Designing a minibinder against type-4 uracil-DNA glycosylase

The target was type-4 uracil-DNA glycosylase, a repair enzyme that removes uracil from DNA. The site combined a helix face, adjoining strands and a charged stretch flanked by loops. All structures and binding effects here are model predictions, and experiments might show something different.

Target sequence: MNAAKPKVSIMMIGEQPGDREDKEGRPFVGPAGQLLDQCLEEAGIDRRDVYVTNTVKHFKWEPRGKLRIHKKPNMKEIHACRPWLEAELETVKPTLIVCLGAVASHSLLGSNLKITKVHGKVQQVEGLPPIIATLHPSAILRAHTDEDRHRQRHTLIDDLSRAAKFLSQ

Starting binder, 77 residues: EETPQQRAIRIMVEKLARAEPKERRGARRQIRWIIHNFAQTGNEPMLREFKRAARDNEALREIVREVRPEIDAVLRR

Predicted starting complex, target first:
Amino acid sequence: MNAAKPKVSIMMIGEQPGDREDKEGRPFVGPAGQLLDQCLEEAGIDRRDVYVTNTVKHFKWEPRGKLRIHKKPNMKEIHACRPWLEAELETVKPTLIVCLGAVASHSLLGSNLKITKVHGKVQQVEGLPPIIATLHPSAILRAHTDEDRHRQRHTLIDDLSRAAKFLSQ
Amino acid sequence: EETPQQRAIRIMVEKLARAEPKERRGARRQIRWIIHNFAQTGNEPMLREFKRAARDNEALREIVREVRPEIDAVLRR
């Protein structure tokens, strides 16, 4: 039996850590990470095959009373973090990249990409593994209605299932 | 020559060293995040390199000490 080398199949790249992930320094501890974990399980993906990182390595926020309110990273911050992401790619060597949300997708695939049109479809970029773009779990948590939340959750699961199918070929 | 593992850790150490005081705690937490990720995915070469590099870098040593049980659990398998 030769199962001695676990290999990371998927590198998932989000926008930035959430508030709890930033405070704790651990992946998958906040609501968005928990939702992602559930969607991975439903798509049949073993979490040990998944390396989760972000386009920007720190939580960007501004105060609102006692709360830390999320702010989107700017292009300068994204550029400054690029060497870190490249080092992760070289050490992880994933078979497939999954971009979660617009920030990650535009960072790797270009700003002209429209996620609503290309999500779930394998994209090719010279010098990178194949890439599938999909919804960020935090966008699902912020959906305005239960109907939108359920629909977006299913979209994420379907896209992850397509990722799993790609890896099995 | 520098391995991919050595280069990744050099980049981490450089970012930690260049972090302004208000950013230093965040930089430390990010390195801990990455170690957890490598432990969760069973990346032994990276975990071994973190332990080796910690011998020569005090700031990294402190971080590795905080997560040592997690590292050792993987490397003993």
């Amino acid at each position: 039996m030769n199962a001695a080398k676990p290999k990371v199949s998927i590198m998932m790249i989000g926008e930035q850590p959430g508030d709890r992930e930033d405070k704790e320094g651990r992946p998958f501890v906040g609501p968005a990470g928990q939702l992602l974990d559930q969607c991975l399980e439903e798509a049949g993906i073993d979490r040990r095959d998944v390396y989760v990182t972000n386009t920007v390595k720190h939580f960007k926020w501004e105060p609102r009373g006692k709360l830390r309110i999320h702010k989107k990273p700017n292009m300068k911050e994204i550029h400054a973090c690029r060497p870190w992401l490249e080092a992760e790619l070289e050490t992880v060597k994933p078979t497939l990249i999954v971009c979660l949300g617009a920030v990650a997708s535009h960072s790797l695939l270009g700003s002209n990409l429209k996620i609503t049109k290309v999500h779930g479809k394998v994209q090719q970029v010279e010098g990178l593994p194949p890439i599938i773009a999909t919804l960020h779990p935090s966008a699902i948590l912020r959906a305005h209605t239960d109907e939108d939340r359920h629909r977006q959750r299913h979209t994420l699961i379907d896209d992850l299932s397509r990722a799993a199918k790609f890896l099995s070929q | 020559e520098e391995t991919p593992q050595q280069r990744a850790i050099r980049i981490m150490v450089e970012k930690l060293a260049r972090a302004e005081p208000k950013e230093r705690r965040g930089a430390r937490r990010q390195i801990r995040w990455i170690i957890h990720n490598f432990a969760q995915t069973g990346n032994e070469p990276m975990l071994r390199e973190f332990k080796r590099a910690a011998r020569d870098n005090e700031a990294l040593r402190e971080i590795v000490r905080e997560v040592r049980p997690e590292i050792d659990a993987v490397l003993r398998r």

The binder's first helix lay along the target helix bearing Trp84 and Glu90, while its second reached across to the target's Tyr51 and the stretch from Glu21 to Pro27. Each variant was built on, and compared with, the best design so far, called the reference.

Once R7E was made, the binder was predicted to grip far more loosely. Arg7, in its first helix, had formed a salt bridge with the target's Glu90. Glutamate there probably turned attraction into repulsion, and no reliable binding arrangement emerged. The starting design remained the reference.

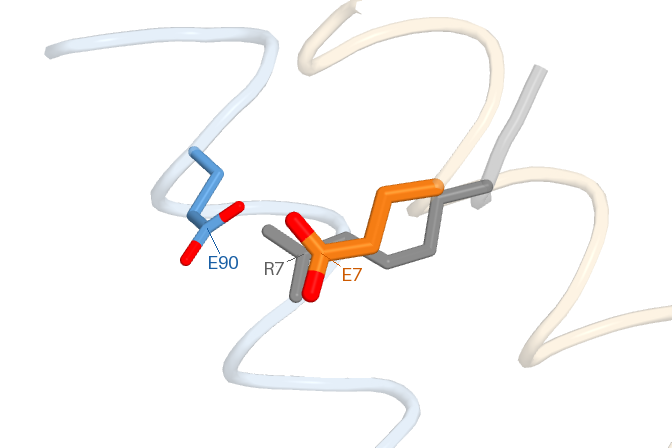
R7E beside the target's Glu90, with the old side chain gray, the new one orange and target residues blue. Dashes in these pictures mark polar contacts in a single prediction; the text counts only contacts that most of the models share.

The effect of I34T on predicted binding was strongly favorable. Ile34, in the second helix, had rested against the target's Trp84, whereas threonine only grazed Tyr51, Trp84 and Glu88. Elsewhere, binder Ile11 gained contact with target Pro83, and binder Gln30 with target His58. A smaller, more polar side chain may have let the helices settle better near the acidic Glu88. This variant became the reference.

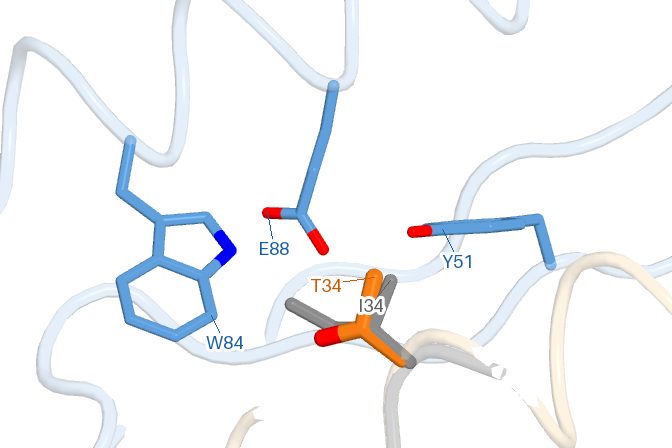
I34T with the target's Tyr51, Trp84 and Glu88.

For K15R, F38A and N43G together, the computed call was binding sharply down, with no dependable placement on the target. In the binder, Lys15 had lain against target Trp84, Phe38 against Tyr51, Thr91 and Val92, and Asn43 had hydrogen-bonded to the Thr91 backbone. Removing the large phenyl ring was a plausible cause, though the edits were not separated.

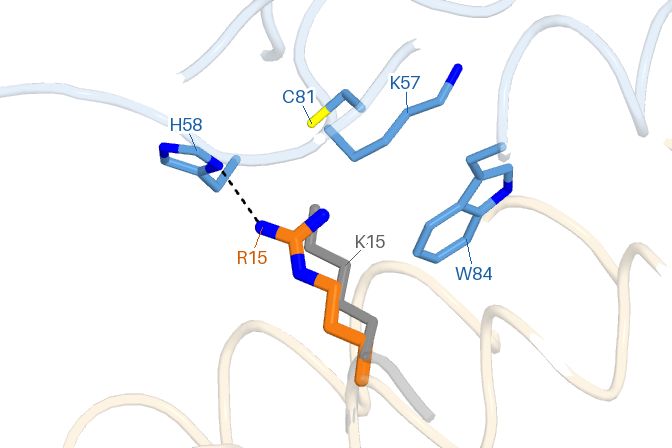
K15R with the target's Lys57, His58, Cys81 and Trp84.

R7Y, K15Y and M46A appeared to compromise predicted binding. Binder Tyr7 traded the salt bridge with target Glu90 for contact with Ala87, and binder Tyr15 lay against target Cys81 and Trp84. Alanine at 46 lost methionine's contact with target Thr91, and the hydrogen bond from binder Asn43 went too. The added aromatic packing apparently did not cover these losses.

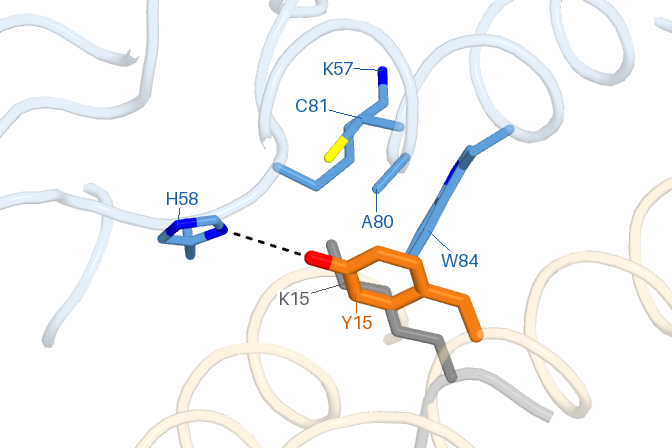
K15Y with the target's Lys57, His58, Ala80, Cys81 and Trp84.

With Q30M, N37S and G42A, the binder was expected to hold on more tightly. Gln30 had hydrogen-bonded to the target's Lys57 backbone and touched Lys57, His58 and Trp84. Methionine gave up that bond and His58 but reached Pro17, a nonpolar surface suited to its flexible, greasy chain. Binder Ser37 kept asparagine's contact with target Tyr51 and its hydrogen bond to the Val52 backbone, while loop position 42 stayed clear of the target. No edit could take sole credit, and all three joined I34T in the reference.

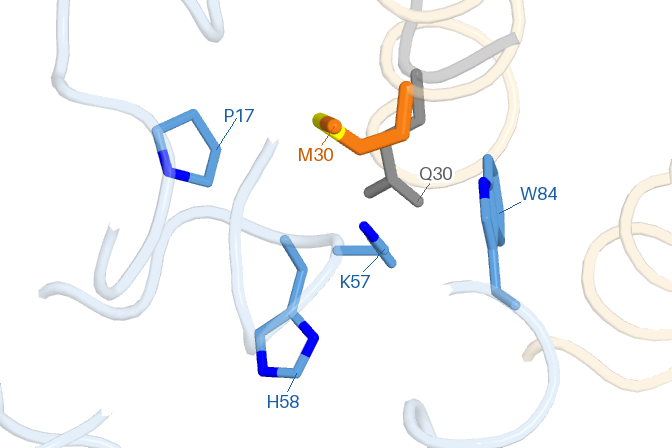
Q30M with the target's Pro17, Lys57, His58 and Trp84.

The modelled effect of A8L, W33R and H36W was neutral. Binder Trp33 had nestled among the target's Pro17, Glu21, Arg26 and Pro27. Arginine kept those neighbors and replaced a hydrogen bond to the Val52 backbone with bonds to the Glu21 and Lys57 backbones and a salt bridge to Asp22. Binder Leu8 reached target Trp84, Ala87 and Glu88, and binder Trp36 added target Pro27, but binder Asn43 lost its hydrogen bond. Gains and losses may have cancelled, and the reference stood.

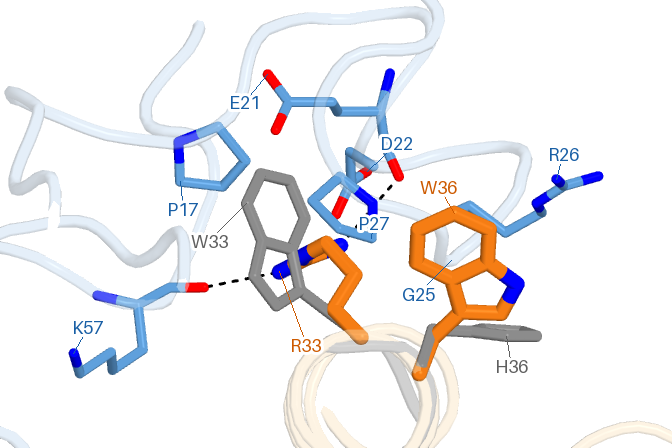
W33R and H36W with the target's Pro17, Glu21, Asp22, Gly25, Arg26, Pro27 and Lys57.

For K15Q, A27V and W33Q, the prediction was binding down. Binder Gln15 stayed on target Trp84 and added a hydrogen bond to the Ala80 backbone, while binder Val27 merely brushed Trp84. Glutamine at 33 lost tryptophan's contacts with target Pro17 and Glu21 and its bond to Val52, and binder Arg32 let go of the target's Glu24 backbone. Glutamine may have been too short to fill the space at 33.

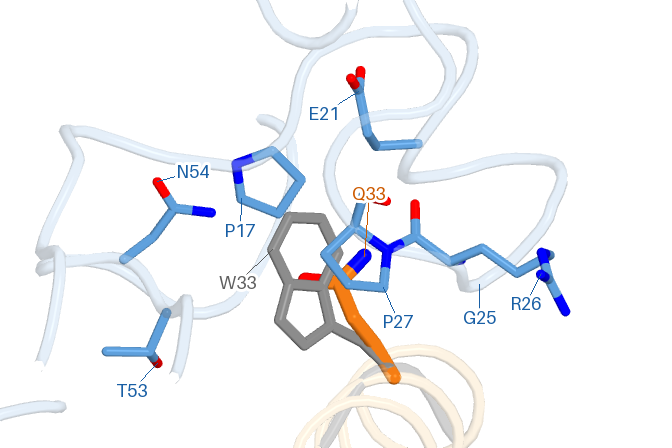
W33Q with the target's Pro17, Glu21, Gly25, Arg26, Pro27, Thr53 and Asn54.

R32K appeared neutral for predicted binding. Lysine kept the positive charge on the second helix but exchanged arginine's hydrogen bond to the target's Glu24 backbone for contact with Gly25. That bond therefore seemed dispensable, though the edit was not kept.

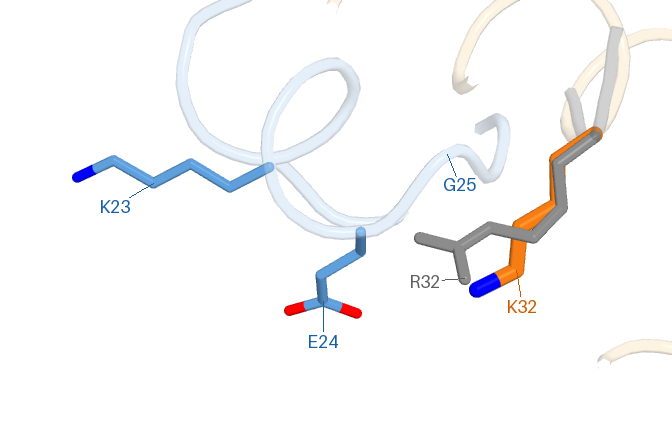
R32K with the target's Lys23, Glu24 and Gly25.

After M12Q, R32G and H36W, the modelled grip was much looser, and the binder found no convincing position. Its Met12 had rested on target Trp84, Arg32 had bonded to Glu24, and His36 had leaned on Arg26. Glutamine may have made a poorer partner for the tryptophan ring, and glycine may have destabilized the second helix.

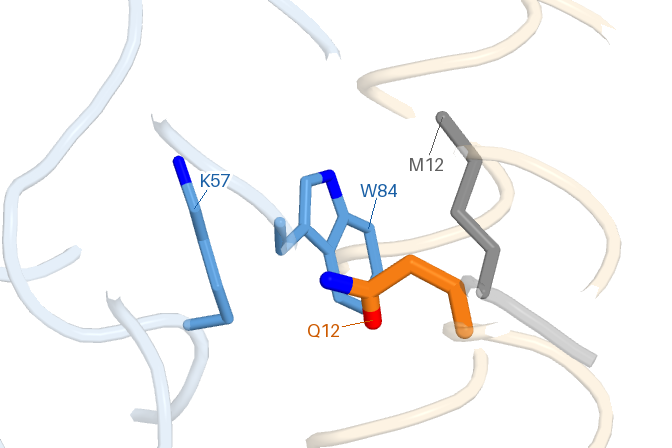
M12Q with the target's Lys57 and Trp84, the two designs superimposed.

The effect of N43R on computed binding was detrimental. Asn43, in a binder loop, had hydrogen-bonded to the target's Thr91 backbone, whereas the longer arginine bonded to the Val92 backbone and touched Val8. Further away, binder Thr34 gained a hydrogen bond to target Trp84, but binder Met30, Arg32 and Trp33 lost their links to target Pro17, Glu24 and Val52, respectively. The bulkier residue may have nudged the second helix out of its seat.

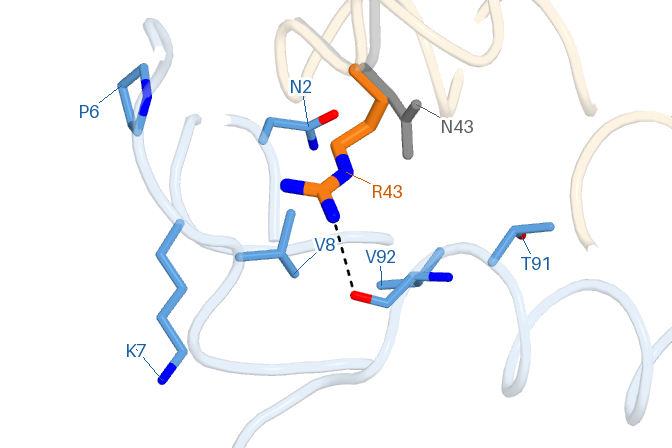
N43R with the target's Asn2, Pro6, Lys7, Val8, Thr91 and Val92.

The forecast for M12Q, W33R and Q40E was binding far down. The binder docked differently, and its Arg33 had just a salt bridge to target Asp22 in place of tryptophan's broad contacts. Binder Gln12 still touched target Trp84, and binder Glu40 lay against target Gly25 and Arg26. Since W33R had been tolerated in other company, suspicion also fell on M12Q, now shared by two poor variants but not isolated.

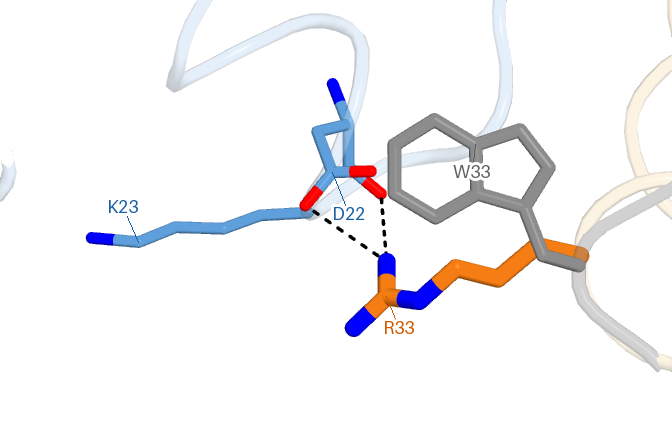
W33R with the target's Asp22 and Lys23, the two designs superimposed.

A8S appeared to weaken predicted binding. Both alanine and serine at this first-helix position made only glancing contact with the target's Ala87 and Thr91, so the contacts did not explain the drop. Serine's lower helix propensity was one possibility.

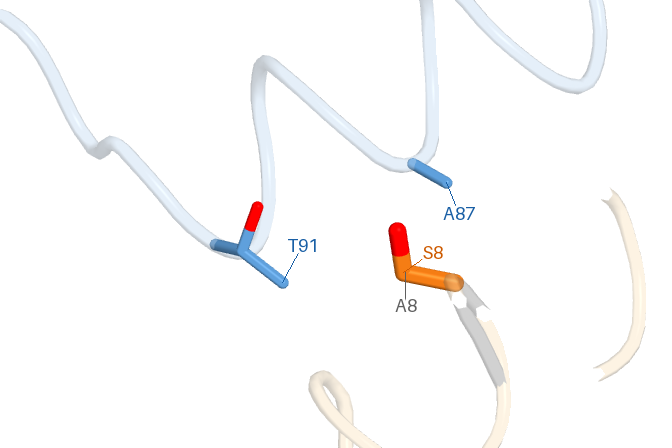
A8S with the target's Ala87 and Thr91.

Once A8V, F38D and E44L were in place, the expected hold was far weaker, with no trustworthy docked structure. Binder Ala8 had hardly met the target, and Glu44 had no stable contact. Phe38, however, had covered the target's Tyr51, Thr91 and Val92, a largely nonpolar patch where a charged aspartate would be costly to bury. That made F38D the likeliest cause.

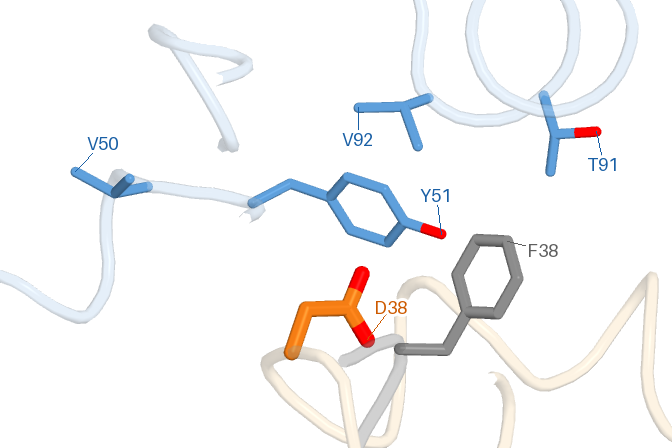
F38D with the target's Val50, Tyr51, Thr91 and Val92.

The predicted effect of Q40E was neutral. Binder Gln40 had skimmed the target's Pro27 and Arg48, and glutamate did the same while also brushing Arg47, without forming a salt bridge. It was not kept, but its harmlessness alone suggested that it had not driven the earlier change in docking.

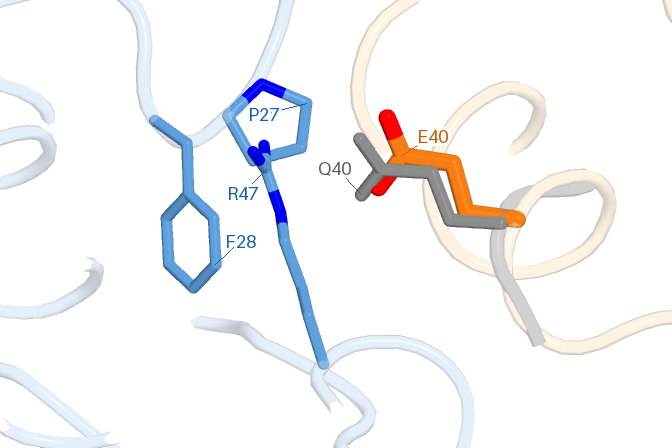
Q40E with the target's Pro27, Phe28 and Arg47.

For M30Q, H36W and Q40R, the modelled call was binding down. Restoring glutamine at binder position 30 lost the contact with target Pro17, while binder Trp36 again reached target Pro27. Binder Arg40 touched target Phe28 but brought its positive charge close to Arg47. The lost packing, the repulsion or both could have been responsible.

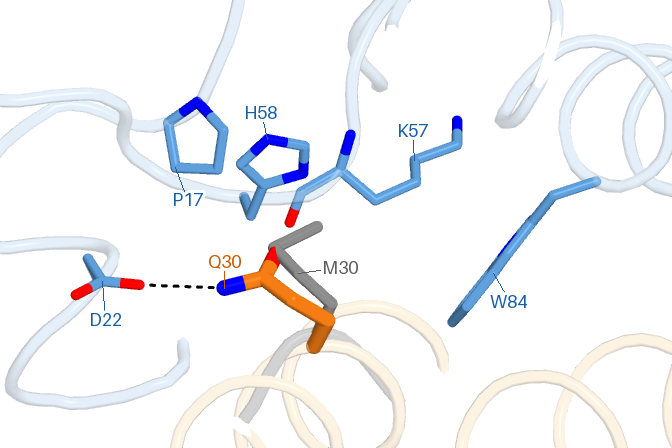
M30Q with the target's Pro17, Asp22, Lys57, His58 and Trp84.

Q5D, M30E and M46L appeared to compromise predicted binding severely. Binder Asp5 gained a salt bridge to target Lys5 and a hydrogen bond to Thr91. However, binder Glu30 lost target Pro17, binder Leu46 scarcely reached Thr91, and binder Trp33 and Asn43 lost their hydrogen bonds to the target's Val52 and Thr91 backbones. A charge in methionine's partly nonpolar niche probably contributed.

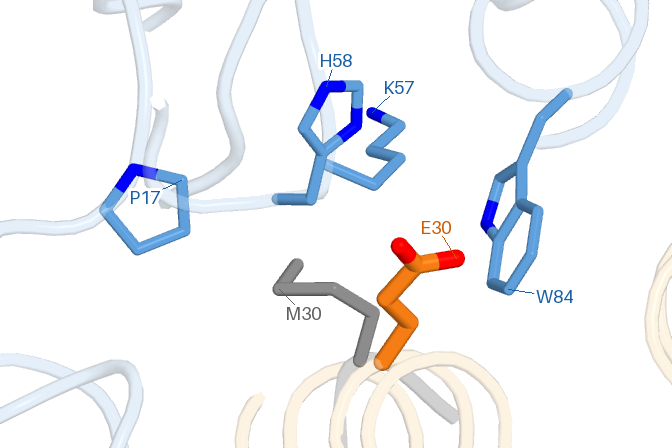
M30E with the target's Pro17, Lys57, His58 and Trp84.

The best design overall carried Q30M, I34T, N37S and G42A, and was predicted to bind far better than the start, with a confidently modelled interface.

Final sequence: EETPQQRAIRIMVEKLARAEPKERRGARRMIRWTIHSFAQTANEPMLREFKRAARDNEALREIVREVRPEIDAVLRR

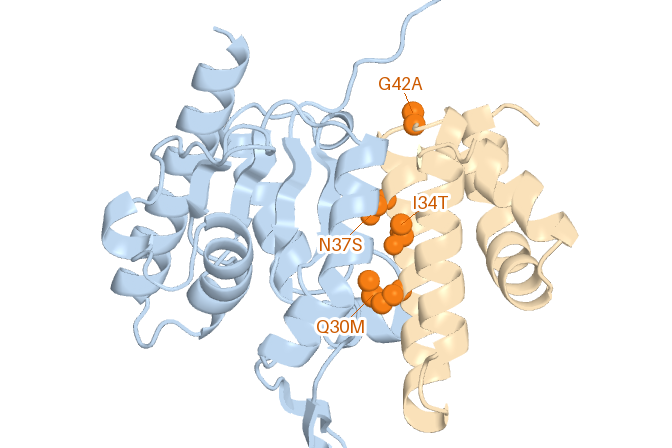
The final complex, with the target pale blue, the binder pale orange and side chains that differ from the start as orange spheres.

The predictions favored surrounding the target's Trp84 with nonpolar surface, supplied by binder Ile11, Met12, Met30, Ile31 and the chain of Lys15, with a smaller threonine rather than isoleucine at 34. They favored a positive Arg7 opposite target Glu90, an aromatic Phe38 over target Tyr51, Thr91 and Val92, and a long side chain at 33, most consistently tryptophan, between target Pro17 and Pro27. Binder Ser37 and Asn43 provided compact hydrogen bonds to the target's backbone, and binder Met46 covered target Thr91. Lysine at binder position 32 and glutamate at 40 were tolerated.

The clearest things to avoid in the binder, according to the predictions, were glutamate at 7, serine at 8 and arginine at 43, each tested alone. Combined edits also argued, less firmly, against a small or charged residue at 38, polar replacements for the methionines at 12 and 30, and a positive charge at 40.